Designing a Minibinder for a Tail Assembly Chaperone

How can a small helical protein cover exposed aromatic and aliphatic side chains while satisfying the polar and charged groups among them? That is the problem at this largely helical site on a tail assembly chaperone from unclassified Queuovirinae.

Target sequence: MTSKISFKQFKTRDLVASRPTVKIPIYILGVGALENQYLEIVSQYDDKYRQAQAQFWVDCAEMSFGDLKDKEKDELQLRLRAKQMASLVVGWTFEEECNLENATEFLYQNPNMFDAVNVSAAKDEDFFGLRLEGSQKESDS

Starting binder of 67 residues: MEEAKEKAMKLSKKELKDLAEFVKSMIDEVEKLIKETGGNEAFKLTKEEQEEYYNFYLDLIEEKENQ

The two are predicted to dock like this:
Amino acid sequence: MTSKISFKQFKTRDLVASRPTVKIPIYILGVGALENQYLEIVSQYDDKYRQAQAQFWVDCAEMSFGDLKDKEKDELQLRLRAKQMASLVVGWTFEEECNLENATEFLYQNPNMFDAVNVSAAKDEDFFGLRLEGSQKESDS
Amino acid sequence: MEEAKEKAMKLSKKELKDLAEFVKSMIDEVEKLIKETGGNEAFKLTKEEQEEYYNFYLDLIEEKENQ
């Protein structure tokens, strides 16, 4: 008898649609970790993030880079990417409203936090964790 | 991605060259991050996406040069 599993039990799209979040501690270069301060983010599979990824490329095709100086091009690149990344941020502990504009500015100004959001959104296990029920049941077999 | 590529197809050769250069600078930055992190998967996926668009723009530039 071969032991096979059914794919029908695996409905990750439903989990993604529930928009699970993780809390990312806030660390500010030159200041350090902020006590009891965090961003709340969704995973890289979130529909709004996927839409922001597509919109980023539409925006690039609509931009005029004309006679922008190198510094202006660098700033534009960083701001467009920060806007895309800010779509992952759904909550935070700052006093300002958590919205796309404020999150974009925060991630633009704080490159280490931009990187932290990017890396953390890709850690699938933090959002969709493994159920250990099967290993608990089989532990002495 | 279809919408972005349709818009890009309407750009002039100069506009496409400027756009490709912009994307190339992004690829260069993410390559540094990949090296610094020992191959972080999030940055590798970002690079793959950027390369898809970069190569698409280069193809369009080549088409306009052959017109």

All structures and effects on binding described here are computed predictions, not laboratory measurements. Each variant makes one edit to the running best, initially the starting binder, and is judged against it.

1. What happens with D18->A in the binder's second helix? Result: The modelled interface deteriorates sharply. D18 rests against target F65, and with alanine the binder has no reliable placement. The contacts leave the cause uncertain.

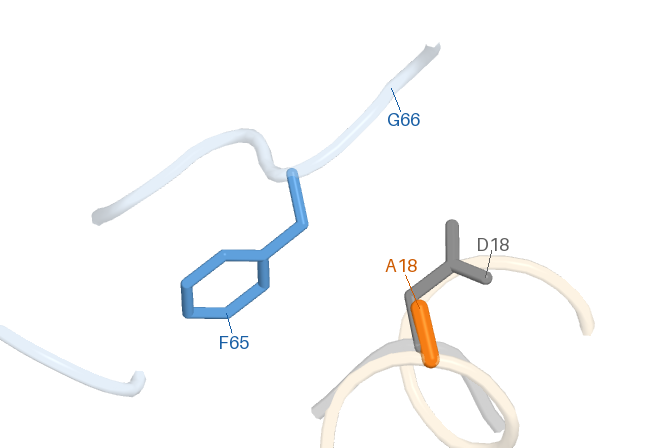
D18->A overlaid on the earlier pose near target F65 and G66, with the old side chain gray, the new one orange and target residues blue. In every panel, a dashed line is a polar contact in that particular model; the text goes by what most predictions agree on, which may be fewer bonds.

2. How does L11->F fare in the loop after the binder's first helix? Result: It is predicted to be very damaging. Leucine only grazes target A61, and phenylalanine leaves the docking uncertain. Light contact need not mean there is room for a rigid ring.

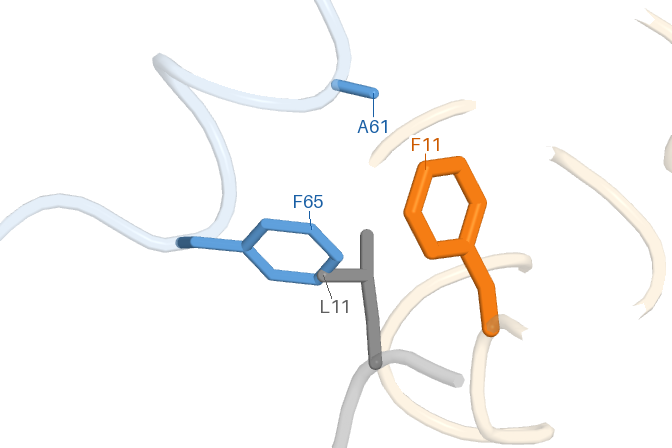
L11->F beside target A61 and F65.

3. What follows from Y53->I in the binder's third helix? Result: The modelled interaction gets much weaker. Tyrosine lies against target W57, whereas isoleucine yields no dependable complex. A short, branched side chain probably cannot replace the broad surface that tyrosine offers the indole ring.

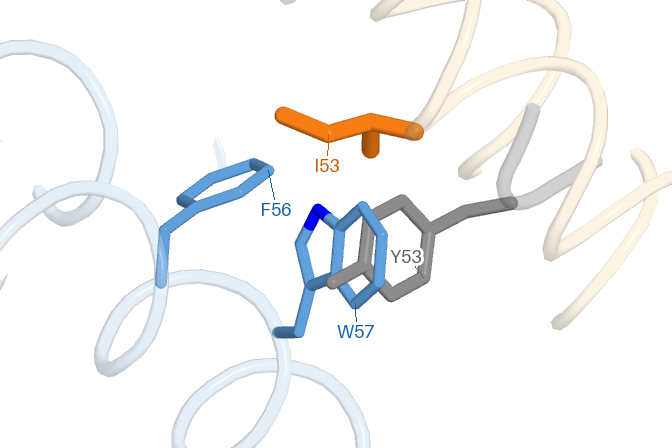
Y53->I with target F56 and W57.

4. What does E3->F do in the binder's first helix? Result: The edit is computed to be highly unfavorable. Glutamate leans on target V58, and although phenylalanine seems a natural partner for valine, the binding arrangement becomes unclear. This position may need a slender or polar side chain.

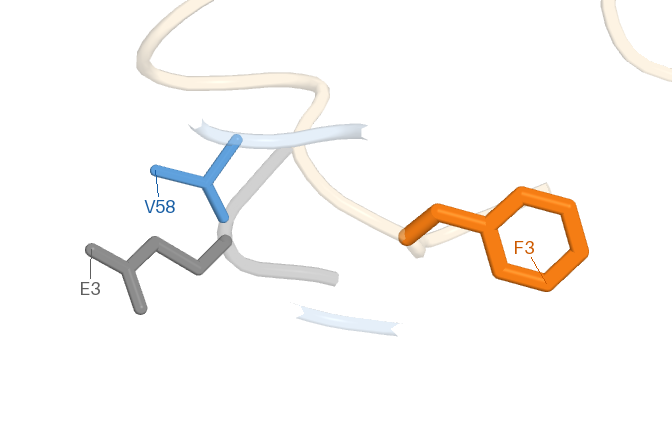
E3->F superimposed on the earlier pose at target V58.

5. How does the binder respond to F22->I in its second helix? Result: The modelled interface deteriorates greatly. F22 reaches target C60, F65, Q77 and L80, while the isoleucine variant cannot be placed with confidence. Hydrophobicity alone appears insufficient without the ring's shape and reach.

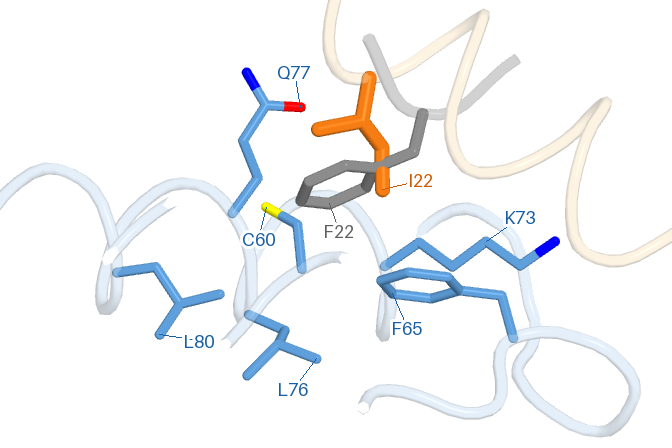
F22->I among target C60, F65, K73, L76, Q77 and L80.

6. What is the effect of Y53->H, a smaller ring in the binder's third helix? Result: It is computed to be unfavorable. Histidine keeps the contact with target W57 and adds target F56 and C60. Elsewhere, binder M1 meets W57, and binder T46 and E49 hydrogen-bond to target N118 and Q53, respectively. However, binder V23 and E49 lose their hold on W57, including a hydrogen bond, which may outweigh the gains.

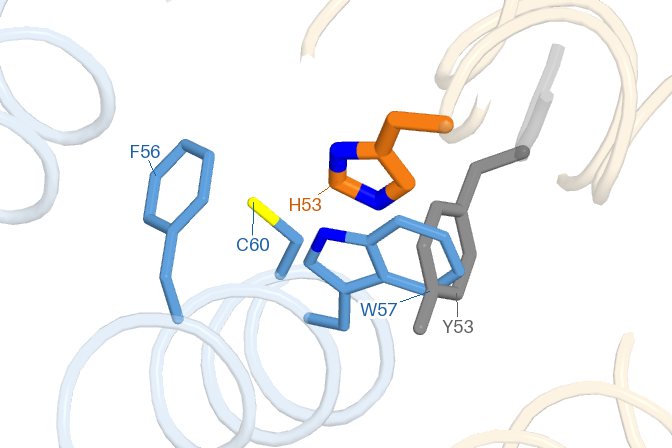
Y53->H near target F56, W57 and C60.

7. Where does F22->V leave the binder? Result: The modelled interaction gets far weaker. The ring's contacts with target C60, F65, Q77 and L80 give way to an ill-defined complex. Valine is smaller even than isoleucine and probably cannot span these residues.

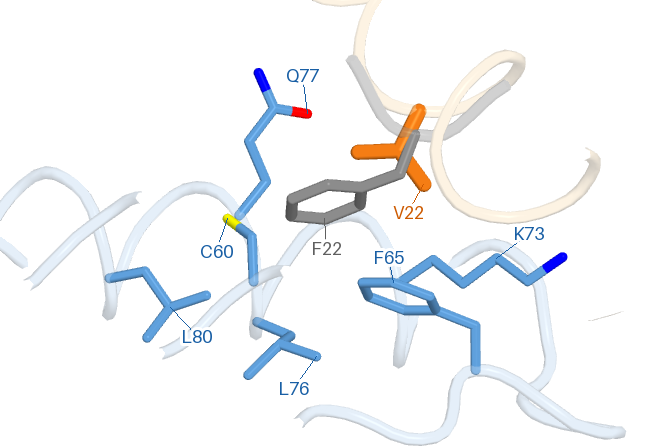
F22->V placed on the earlier pose, with target C60, F65, K73, L76, Q77 and L80.

8. How does L19->M play out in the binder's second helix? Result: The edit is predicted to be severely damaging. Leucine nestles against target C60 and F65, while methionine gives no trustworthy arrangement. Its flexible, unbranched chain may fill this nonpolar space less snugly.

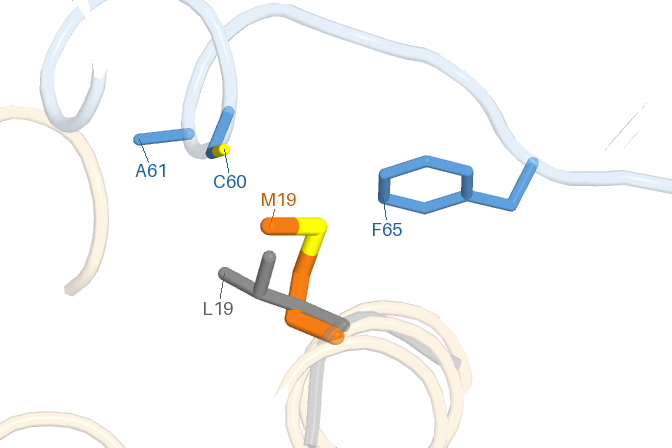
L19->M laid over the earlier pose, with target C60, A61 and F65.

9. What about Y57->I in the binder's third helix? Result: The modelled interaction gets weaker. Binder Y57 just brushes target W57, and isoleucine makes no lasting contact. Binder L11 gains target S64 and F65, and binder E15 gains S64, but binder L19, M26 and F43 lose target F65, R81 and V119, respectively. The tyrosine may therefore help set how the helices sit.

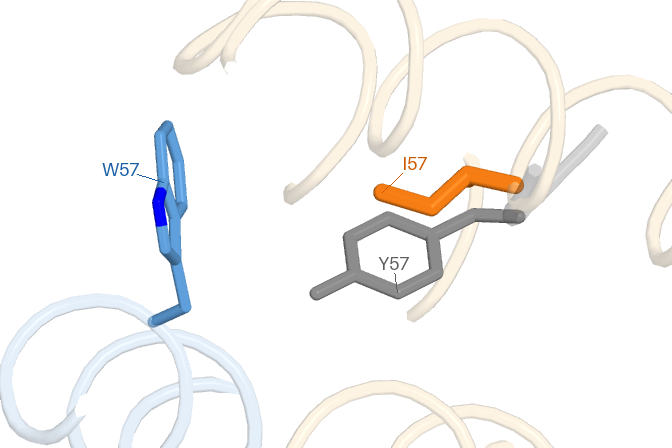
Binder Y57->I beside target W57.

10. What comes of E49->Y in the binder's third helix? Result: The modelled interface deteriorates substantially. Glutamate both touches and hydrogen-bonds to target W57, whereas tyrosine only skims target Q53 and W57. The carboxylate probably accepts a bond from the indole NH, a role that the bulkier tyrosine does not take over.

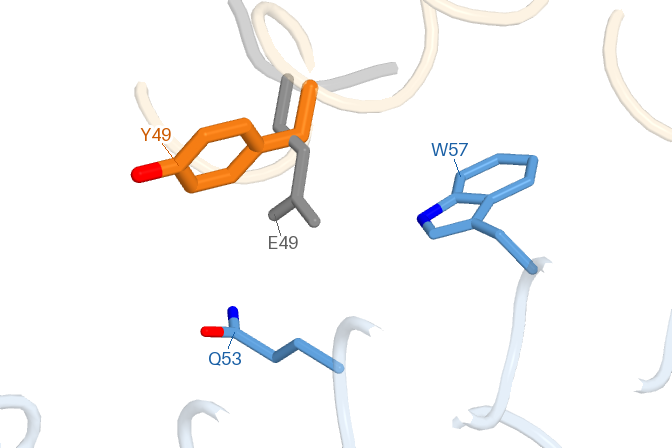
E49->Y next to target Q53 and W57.

11. What does E15->N do in the binder's second helix? Result: The modelled interface improves, and this variant becomes the running best. Glutamate has no stable partner on the target, but asparagine hydrogen-bonds to the backbone of target G66. A short, neutral amide that can both donate and accept bonds seems well matched to this loop. Binder N40 also gains a hydrogen bond to the backbone of target A122, while binder F43 loses target V119.

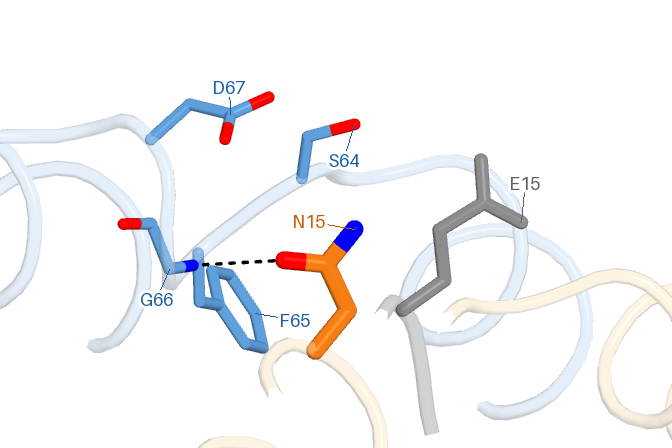
E15->N alongside target S64, F65, G66 and D67.

12. How does A42->V fare in the binder's third helix? Result: It is predicted to be advantageous and joins N15 in the running best. Alanine touches target Q44, and valine keeps that contact while reaching target Y45. Its two extra carbons probably cover more of this loop's surface.

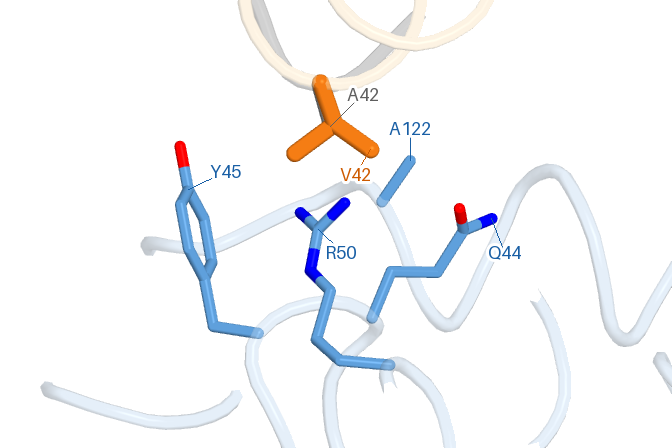
A42->V with target Q44, Y45, R50 and A122.

13. What follows from K32->Q in the binder's second helix? Result: The edit is predicted to be tolerated, with about the same outcome, and is not carried forward. Neither side chain engages the target consistently, which may explain why removing the charge matters so little.

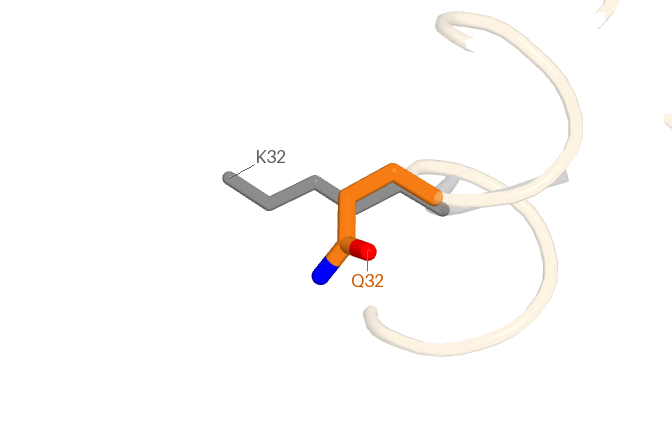
K32->Q, with no target residue near enough to be drawn.

14. What happens with M26->L in the same binder helix? Result: The modelled interaction is essentially unchanged, so the running best keeps methionine. Both side chains sit against target F56 and R81, suggesting that either medium-sized nonpolar residue can fill this space.

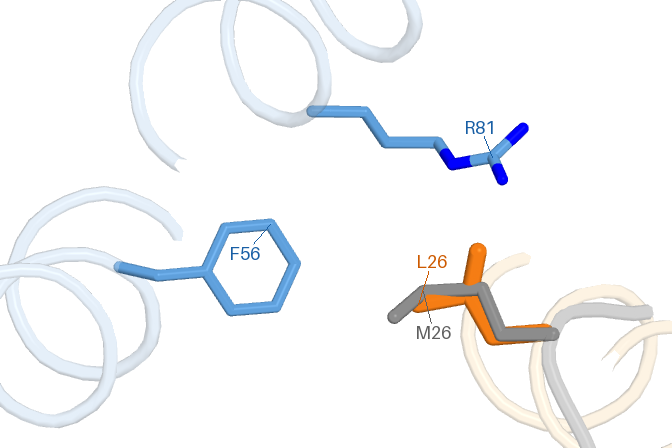
M26->L beside target F56 and R81.

15. What is the effect of F43->M in the binder's third helix? Result: It is computed to be strongly unfavorable. Phenylalanine lies against target N118 and A122 in the running best, whereas methionine finds no persistent contact. A flat, rigid ring probably covers this helical patch better than a flexible chain.

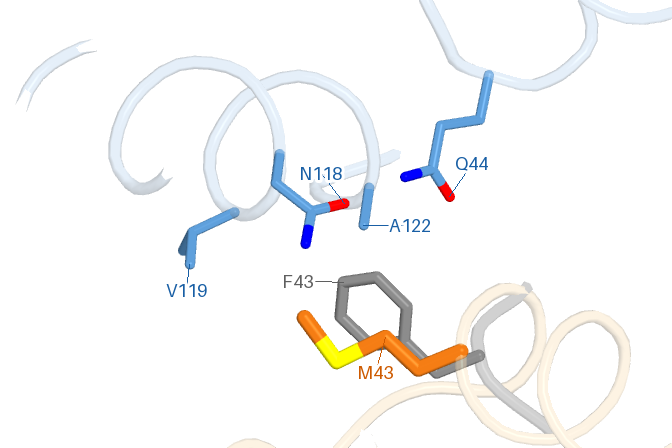
F43->M near target Q44, N118, V119 and A122.

16. How does the binder respond to K7->N in its first helix? Result: The modelled interaction gets much weaker. Lysine lies against target E62 and forms a salt bridge with it, while asparagine leaves the binder's position unresolved. The amide lacks the positive charge and probably the reach that this pairing needs.

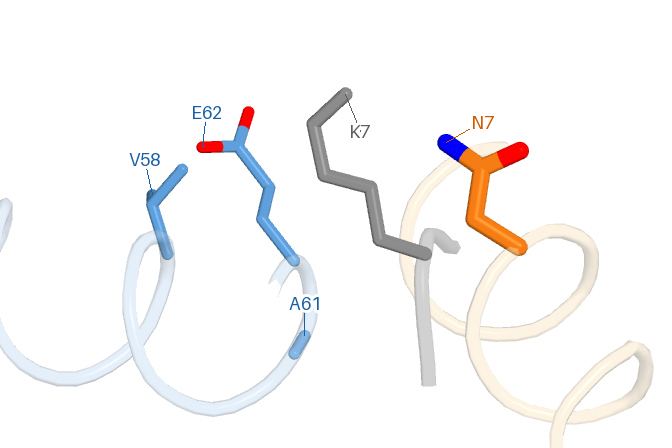
K7->N overlaid on the earlier pose, with target V58, A61 and E62.

17. What does D18->A do in the binder carrying N15 and V42? Result: It is computed to be favorable and enters the running best. Here D18 touches target K73 and forms a salt bridge with it, and alanine trades that for contact with target F65. Binder N15 gains a hydrogen bond to the backbone of target D67, and binder F22 and M26 gain target F65 and W57, respectively. Binder E3 no longer sits close to the like charge of target E62, though binder E49 loses its packing against W57. The same edit is predicted to be very damaging in the starting binder, so context matters. Perhaps a small side chain helps the helix settle against F65 only once N15 secures the loop, but no variant separates the influence of N15 from that of V42.

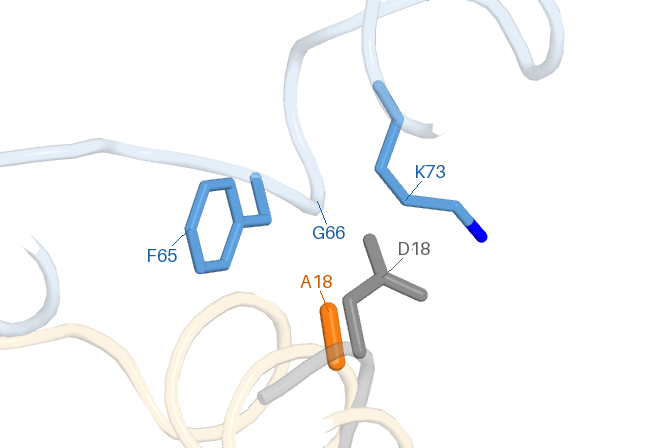
D18->A with target F65, G66 and K73.

18. What comes of F22->Y, which adds a hydroxyl to the binder's ring? Result: The modelled interface deteriorates severely. Phenylalanine is now surrounded by target F56, C60, F65, Q77 and R81, and tyrosine produces no reliable docking. The hydroxyl may crowd this pocket or be buried without a hydrogen-bond partner.

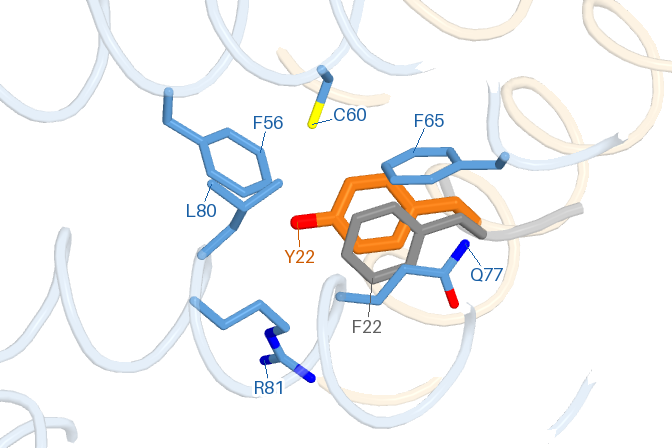
F22->Y superimposed on the earlier pose among target F56, C60, F65, Q77, L80 and R81.

19. How does L33->G play out in the binder's second helix? Result: The edit is predicted to be damaging. Leucine lightly brushes target N118 and V119, and glycine keeps no regular contact. So small a loss may not be the whole explanation, since glycine also tends to destabilize helices.

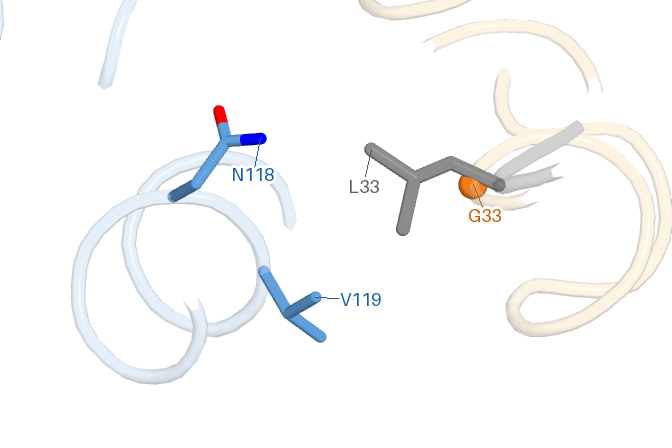
L33->G near target N118 and V119.

The overall best is variant 17, which carries E15->N, A42->V and D18->A. Its modelled interface is greatly improved over the start and is predicted with confidence.

Final binder sequence: MEEAKEKAMKLSKKNLKALAEFVKSMIDEVEKLIKETGGNEVFKLTKEEQEEYYNFYLDLIEEKENQ

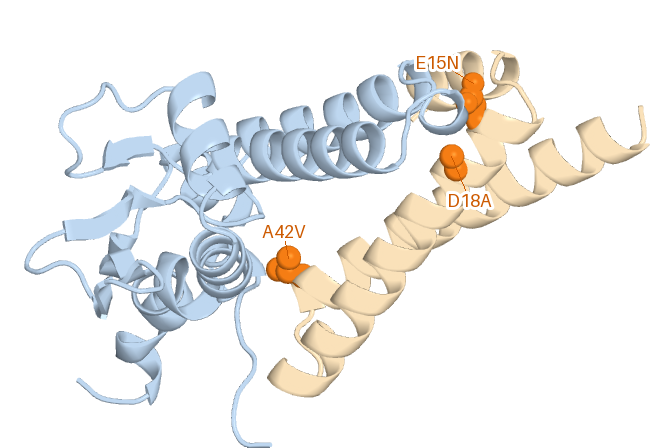
The whole final complex, with the target pale blue, the binder pale orange and the side chains that differ from the start as orange spheres.

The predictions favor a binder that covers target F56, W57, C60 and F65 with closely fitted nonpolar side chains. On the binder, that means phenylalanine at 22, leucine at 19 and methionine or leucine at 26, with Y53 against target W57 and E49 hydrogen-bonding to it. Around this core they favor binder K7 paired with target E62, a short amide at 15 for the backbone of target G66 and D67, valine at 42 against target Q44 and Y45, and a ring at 43 over target N118, V119 and A122. Alanine at 18 is favored with N15 and V42 in place, but not in the starting sequence.

The binder edits they disfavor are branched aliphatic residues in place of the rings at 22, 53 and 57, tyrosine at 22, histidine at 53, methionine at 19 or 43, bulky rings at 3, 11 or 49, a short neutral side chain at 7, and glycine at 33.